Engineer: How can a small helical binder grip a site where oily side chains and exposed loop backbone lie among charged groups? The target is a gamma-glutamylcyclotransferase AIG2-like domain-containing protein from Polyangiaceae.

Target sequence: MTTHEMVLFVYDNLMKGEEQHEWLATARPLGEATTTPEYALVDLGTTGALVQGGLVAVTGELYAIAPAALAALDVHRGHPILHRRAPIRLAGGQEAQAYLLSMEQAAGCRRVREGDWRKRRGAPGAVRARDNSPLVSWAKRRFDPPPR

Starting minibinder, 71 residues: MKLTYFQRLLKKLDKAVEERKREGINEEMAKAVIRHHLKKPFDQQLVAYAALVKIFGKEKADKLYREVFGE

Predicted structure:
């Protein structure tokens, strides 16, 4: 038994059967979970983002993850610079770690209104991954200062 | 049979690191890389970040990113 494992909530391409799941190869699955209805899920193209301050219960999976594996994932998710890993609230009253973006970063990004990454393409002819990154929009505002 | 997204990500990371090491990247060049990639799709931003961490270490890379954001 390791006393240093953390519980990570994943909600996008890190989930079982998704493209980045190999990052969790050494993590122990703990089952499906849902956040409280205080979040939003946005589609950044190949990855998603969880945003605090919405009205959606986001569906995902929990993993017990060792510090070394978590540190590697932190680098590939850009914590704390691009995503920020922080505690979130689960429907059962527990907390877990999750990668977040701010509302500012997520401004203009497509919302996954059902809160379920697997349903982001629900209609026939589902949208391909798109370049609507919140950091592209945010960076443009930073580097194109407003007129005086 | 195409590579998985995971395998493609790792290949992109390795390539980015090799290119930067060959160039002999310094801190000013690193900031130029950061500014350039902040305008790119998010997955390219993630690869650039991971490459700079591998080259400079996380503490220094994070500092360089914060310096660019403070501009």
């Amino acid at each position: 038994m390791t006393t240093h494992e953390m519980v990570l909530f994943v909600y996008d391409n890190l989930m079982k059967g998704e493209e980045q799941h190999e990052w969790l190869a050494t993590a122990r699955p703990l089952g499906e979970a849902t956040t409280t209805p205080e979040y939003a899920l946005v589609d950044l193209g190949t990855t998603g983002a969880l945003v605090q301050g919405g009205l959606v219960a986001v569906t995902g999976e929990l993993y017990a993850i060792a510090p070394a594996a978590l540190a590697a994932l932190d680098v590939h998710r850009g914590h704390p610079i691009l995503h920020r890993r922080a505690p979130i609230r689960l429907a059962g009253g527990q907390e877990a770690q999750a990668y977040l973006l701010s509302m500012e970063q997520a401004a203009g990004c497509r919302r996954v209104r059902e809160g379920d990454w697997r349903k982001r393409r629900g209609a026939p002819g589902a949208v391909r991954a798109r370049d609507n990154s919140p950091l592209v929009s945010w960076a443009k505002r930073r580097f194109d200062p407003p007129p005086r | 049979m195409k590579l998985t997204y995971f395998q493609r990500l790792l290949k992109k990371l390795d390539k980015a690191v090799e290119e930067r090491k060959r160039e002999g990247i310094n801190e000013e060049m690193a900031k130029a890389v950061i500014r350039h990639h902040l305008k790119k799709p998010f997955d390219q931003q993630l690869v650039a970040y991971a490459a700079l961490v591998k080259i400079f270490g996380k503490e220094k890379a994070d500092k360089l990113y914060r310096e660019v954001f403070g501009e």

Analyst: Nonpolar surfaces need a close fit, and buried polar groups need partners. All structures and binding changes here are computed, not measured.

Engineer: Is any binding penalty predicted from D62Y, in the binder's fourth helix?

Analyst: Yes, a large one. D62 rests against the target's I81, but with tyrosine the complex cannot be modelled reliably. The ring may be too bulky here.

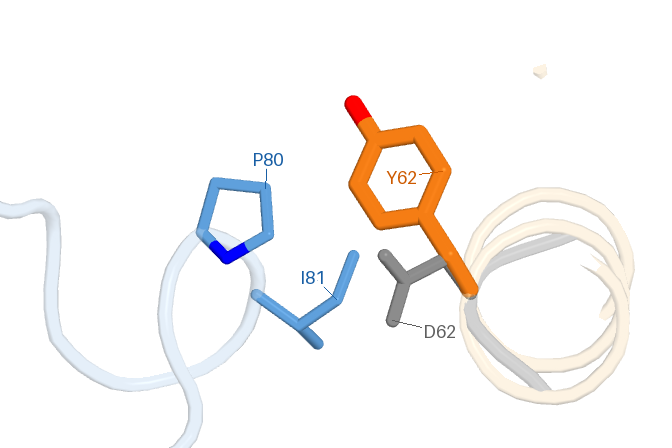
D62Y, overlaid on the earlier pose near P80 and I81, with the old side chain gray, the new orange and target residues blue, as in every close-up. Only one of the repeated predictions is pictured each time, with dashes for its possible hydrogen bonds; some don't hold up in repeat predictions, and the text doesn't count them.

Engineer: How does the D62P candidate compare with the starting design?

Analyst: It is predicted to bind far more weakly, with no dependable placement. Proline lacks the backbone hydrogen a helix needs, so it may distort the stretch facing the target's I81.

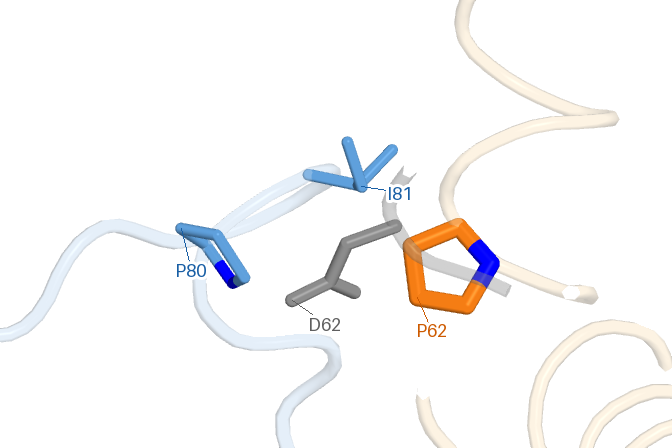
D62P near target P80 and I81.

Engineer: How does L10I, in the first helix, alter the interaction?

Analyst: It leaves the predicted strength about the same, so L10 stays. Leucine has no consistent target contact, and isoleucine just grazes the target's W23. The binder shifts, bringing its H37 and A51 against target W138 and its Q44 against target P134, without evident benefit.

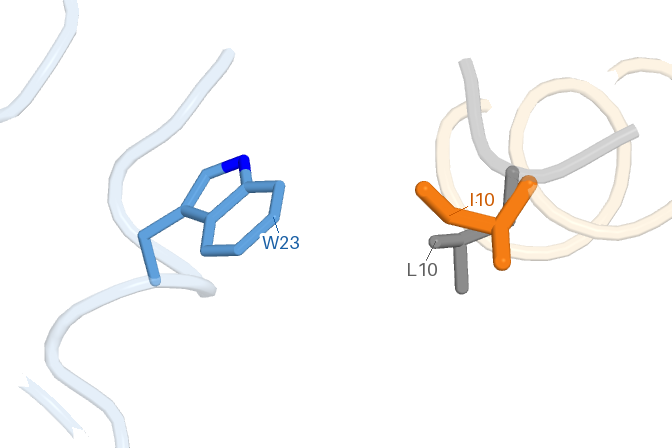
L10I near target W23, with the old binder overlaid on the new pose.

Engineer: Is F6E, in the same helix, worth pursuing?

Analyst: No, predicted binding is much worse. F6 lies against the target's E22 and W23, while the glutamate candidate finds no convincing pose. Trading a nonpolar ring for a negative charge beside E22 probably costs packing and adds repulsion.

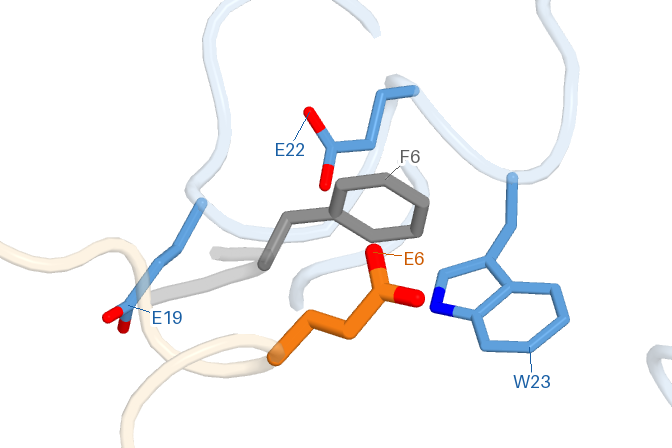
F6E near target E19, E22 and W23.

Engineer: What does D62I do to affinity?

Analyst: Predicted affinity increases, and this becomes the working design. Aspartate meets only the target's I81, whereas isoleucine covers P80 too. A compact, nonpolar side chain that can sit in a helix seems to suit this oily loop. The gain comes despite binder Y49 leaving target L82, binder R66 leaving I81, and binder K58 losing its hydrogen bond to the target's H79 backbone.

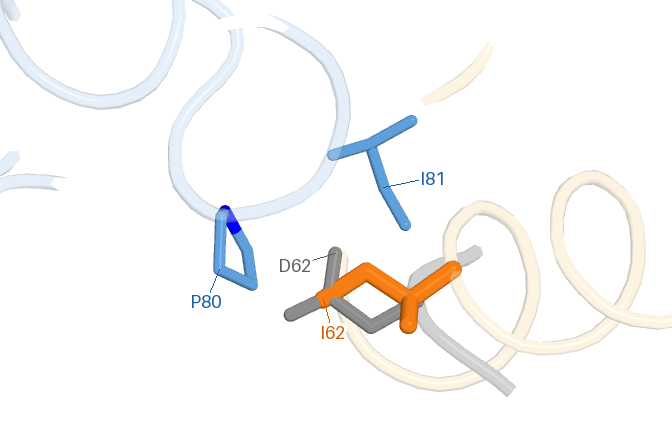
D62I near target P80 and I81.

Engineer: Any penalty from P41L, in the loop before the binder's third helix?

Analyst: Yes, a heavy predicted penalty, with no trustworthy pose. P41 touches the target's D131 in the starting design but has no stable partner in the working design. Contacts don't explain the loss; proline's rigidity may shape the loop.

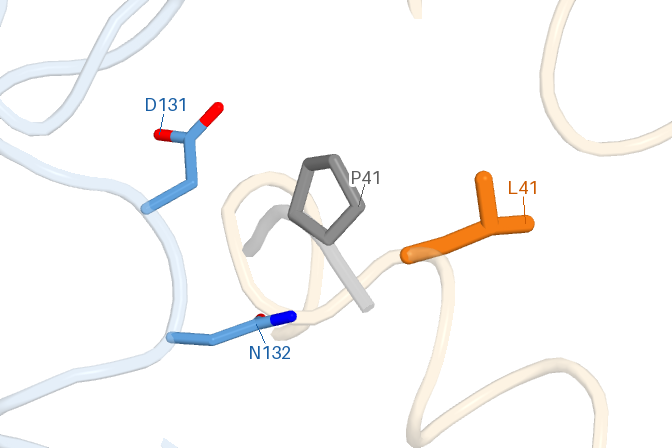
P41L, overlaid on the earlier pose near target D131 and N132.

Engineer: How does F69I, in the fourth helix, compare with the working design?

Analyst: It is expected to bind more weakly. F69 spans the target's I81 and F143, while isoleucine only brushes I81, presumably lacking the ring's reach. The binder shifts and its Q45 and Y49 meet target L82, without making up the loss.

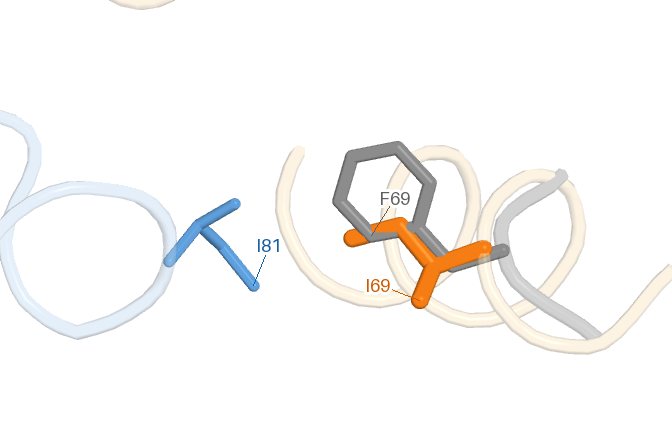
F69I near target I81, with the old binder overlaid on the new pose.

Engineer: How does F42L, in the third helix, change the interaction?

Analyst: The modelled interaction is greatly diminished. F42 nestles among the target's L44, L82, H83 and L135, and leucine retains only L44 and L135. Being hydrophobic is apparently not enough, since this spot seems to need a broad ring to fill it.

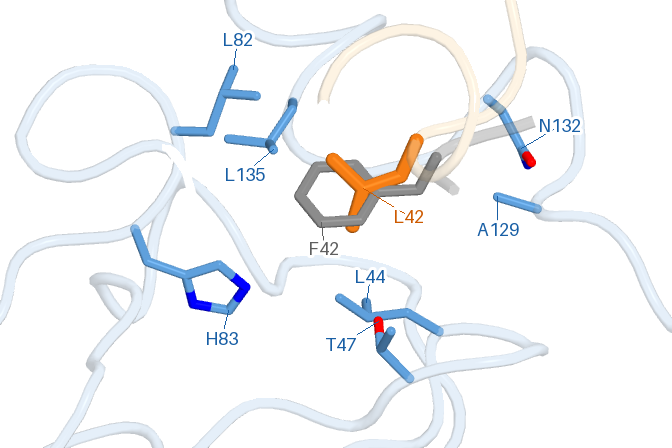
F42L among target L44, L82, H83 and L135.

Engineer: Is Q45H, a turn along that helix, worth pursuing?

Analyst: No, it is predicted to bind far worse. Q45 lightly touches the target's L82, and with histidine the binder's placement becomes uncertain. A stiff ring may fit poorly where glutamine can flex.

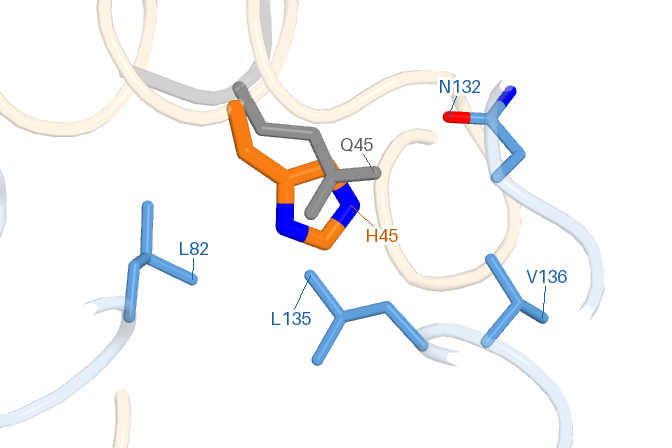
Q45H, overlaid on the earlier pose near target L82 and L135.

Engineer: What is the effect of P41D on affinity?

Analyst: Computed affinity falls sharply, and again no reliable complex emerges. P41 has no lasting contact to lose. With oily and charged replacements both faring badly, a role for proline in the binder's loop shape seems the likelier explanation.

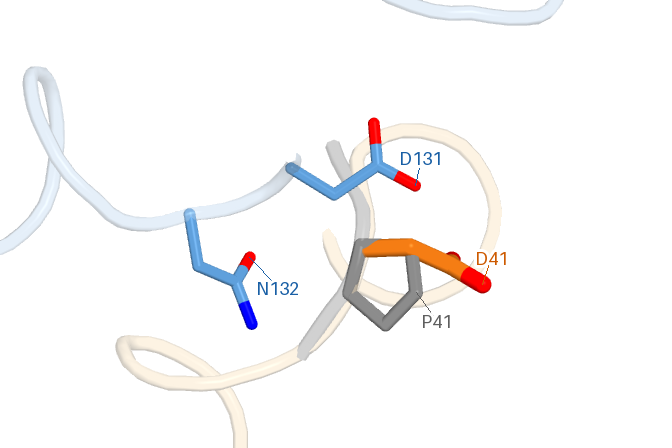
P41D, overlaid on the earlier pose near target D131 and N132.

Engineer: Does V53I, in the third helix, carry a penalty?

Analyst: Yes, the predicted cost is large. Both side chains meet the target's V75, and binder Y49 even regains target L82, so the contacts offer no explanation. There may simply be no room for another carbon.

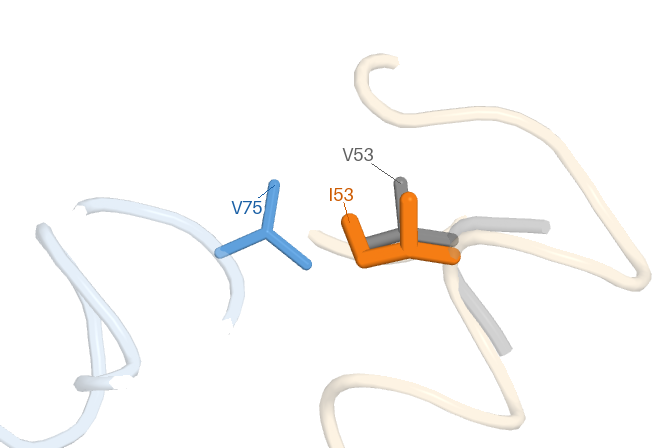
V53I near target V75, with the old binder overlaid on the new pose.

Engineer: How does F42R bind relative to the working design?

Analyst: Much more weakly, in the prediction. Arginine keeps the target's L44 and L82 and hydrogen-bonds to the L82 backbone, but loses H83 and L135. The pose moves, and binder Y49 meets L82. As with leucine, the ring's coverage is missing, and placing a charge in oily surroundings probably adds to the cost.

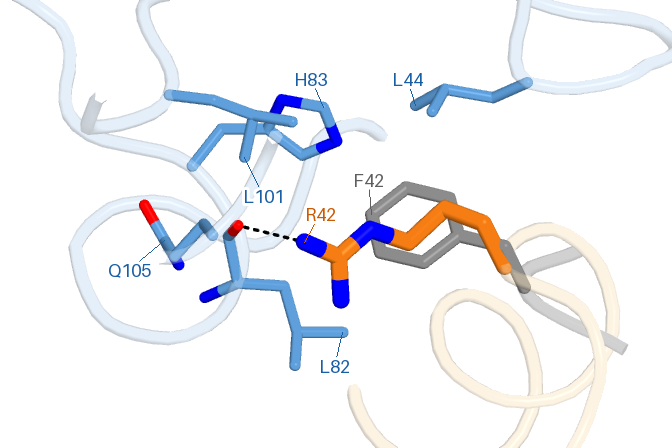
F42R near target L44, L82 and H83, with the old binder overlaid on the new pose.

Engineer: How does F6V alter the interaction?

Analyst: The predicted interaction is enhanced, so the working design is now D62I+F6V. Valine preserves phenylalanine's contacts with the target's E22 and W23 and adds Q20. Binder T4 gains a hydrogen bond to E22, and binder F69 regains target W138. A smaller, uncharged side chain may let the first helix settle closer.

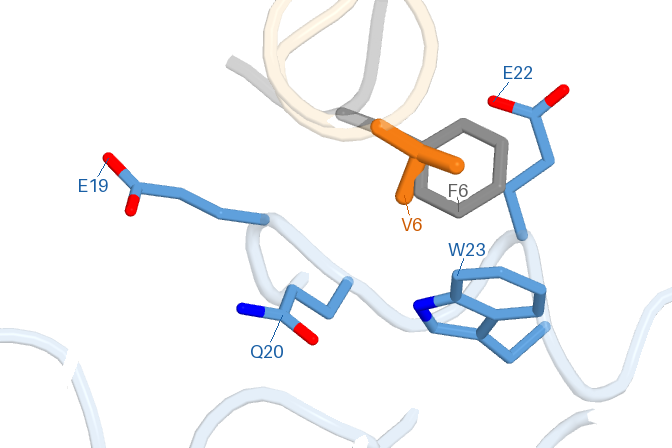
F6V near target Q20, E22 and W23.

Engineer: Is Y49I, in the third helix, worth pursuing?

Analyst: No, predicted binding is far worse, and the candidate has no credible pose. Y49 lies along the target's V75, G78 and I81 and hydrogen-bonds to its H79 backbone. Isoleucine has neither the ring nor the hydroxyl, and either loss could matter.

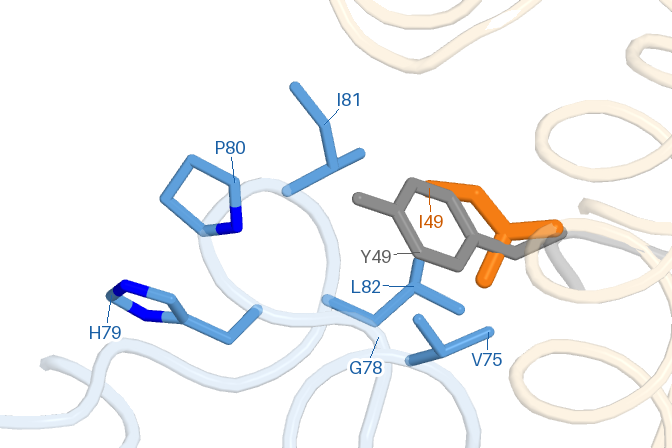
Y49I, overlaid on the earlier pose near target V75, G78, H79 and I81.

Engineer: What does Q45M do to affinity?

Analyst: Affinity is predicted to decrease. Glutamine only skims the target's L82 and L135, and methionine presses against both, so added contact doesn't account for the result. Given histidine's outcome too, glutamine's combination of flexibility and polarity may be what suits this position.

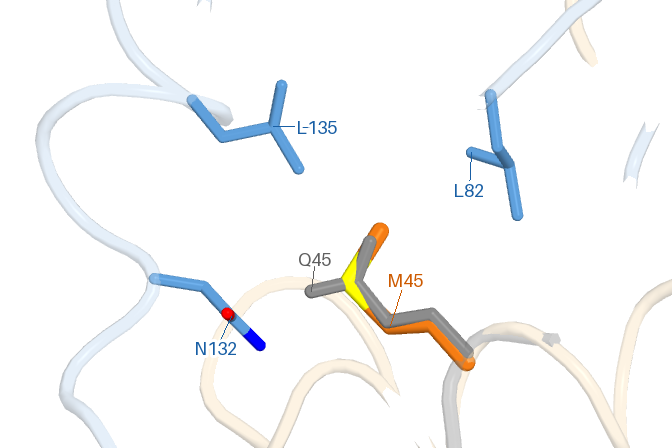
Q45M near target L82 and L135.

Engineer: Is there a penalty from V6L?

Analyst: Yes, a clear one is predicted. Leucine holds the target's E22 and W23 but gives up Q20, returning to phenylalanine's contact pattern. That supports the idea that a short nonpolar side chain fits best here.

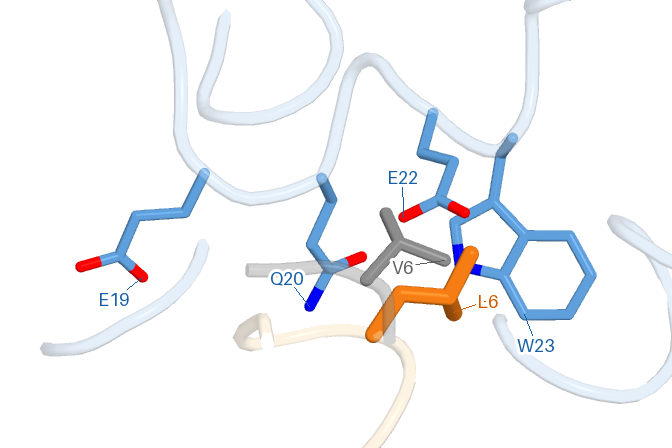
V6L near target Q20, E22 and W23.

Engineer: And how does F69W compare with the working design?

Analyst: Its modelled binding is weaker. F69 now bridges the target's I81, W138 and F143, whereas tryptophan makes only glancing contact with I81 and L82. Smaller isoleucine and larger tryptophan both lose ground, suggesting that phenylalanine's shape matches the space.

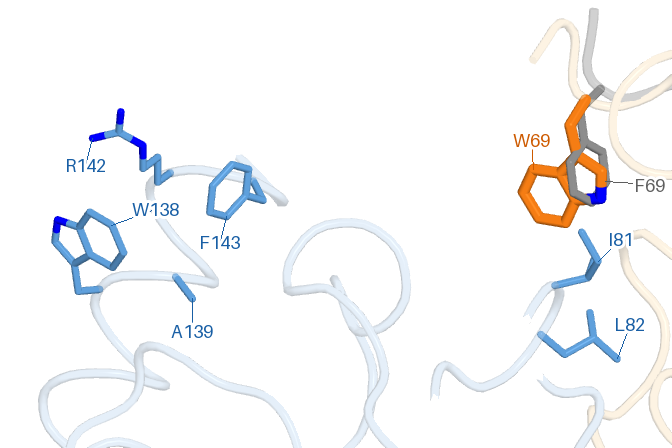
F69W near target I81, L82, W138 and F143.

Engineer: Which design is best overall?

Analyst: D62I+F6V, which has a confidently modelled interface and is predicted to bind far better than the start.

Final sequence: MKLTYVQRLLKKLDKAVEERKREGINEEMAKAVIRHHLKKPFDQQLVAYAALVKIFGKEKAIKLYREVFGE

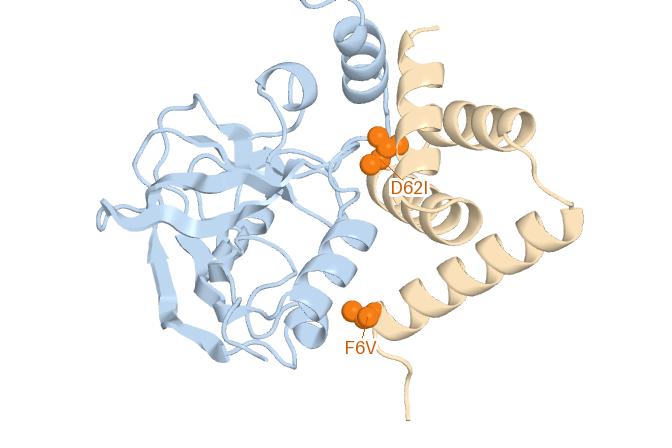
The final complex, with the target pale blue, the binder pale orange and the changed side chains, V6 and I62, as orange spheres.

Engineer: So what does this target want from a binder?

Analyst: The predictions favor closely sized, mostly nonpolar side chains around the target's stretch from V75 to H83. On the binder's third helix, that means phenylalanine at 42 among target L44, L82, H83 and L135, tyrosine at 49 bonding to the H79 backbone, and valine at 53 against V75. Binder L46 also meets target R77 and L82, though it is never varied.

On the fourth helix, they favor isoleucine at 62 over target P80 and I81, and phenylalanine at 69 reaching W138 and F143, with binder Y65 also against I81. At the target's E19 to W23 patch, they favor a small valine at binder position 6, accompanied by contacts from binder T4, Y5 and L10.

They disfavor charge at binder positions 6 and 42, extra bulk at 6, 53 and 69, tyrosine or proline at 62, and aliphatic replacements for the rings at 42, 49 and 69. They also favor keeping binder P41 and Q45, even though these hardly touch the target.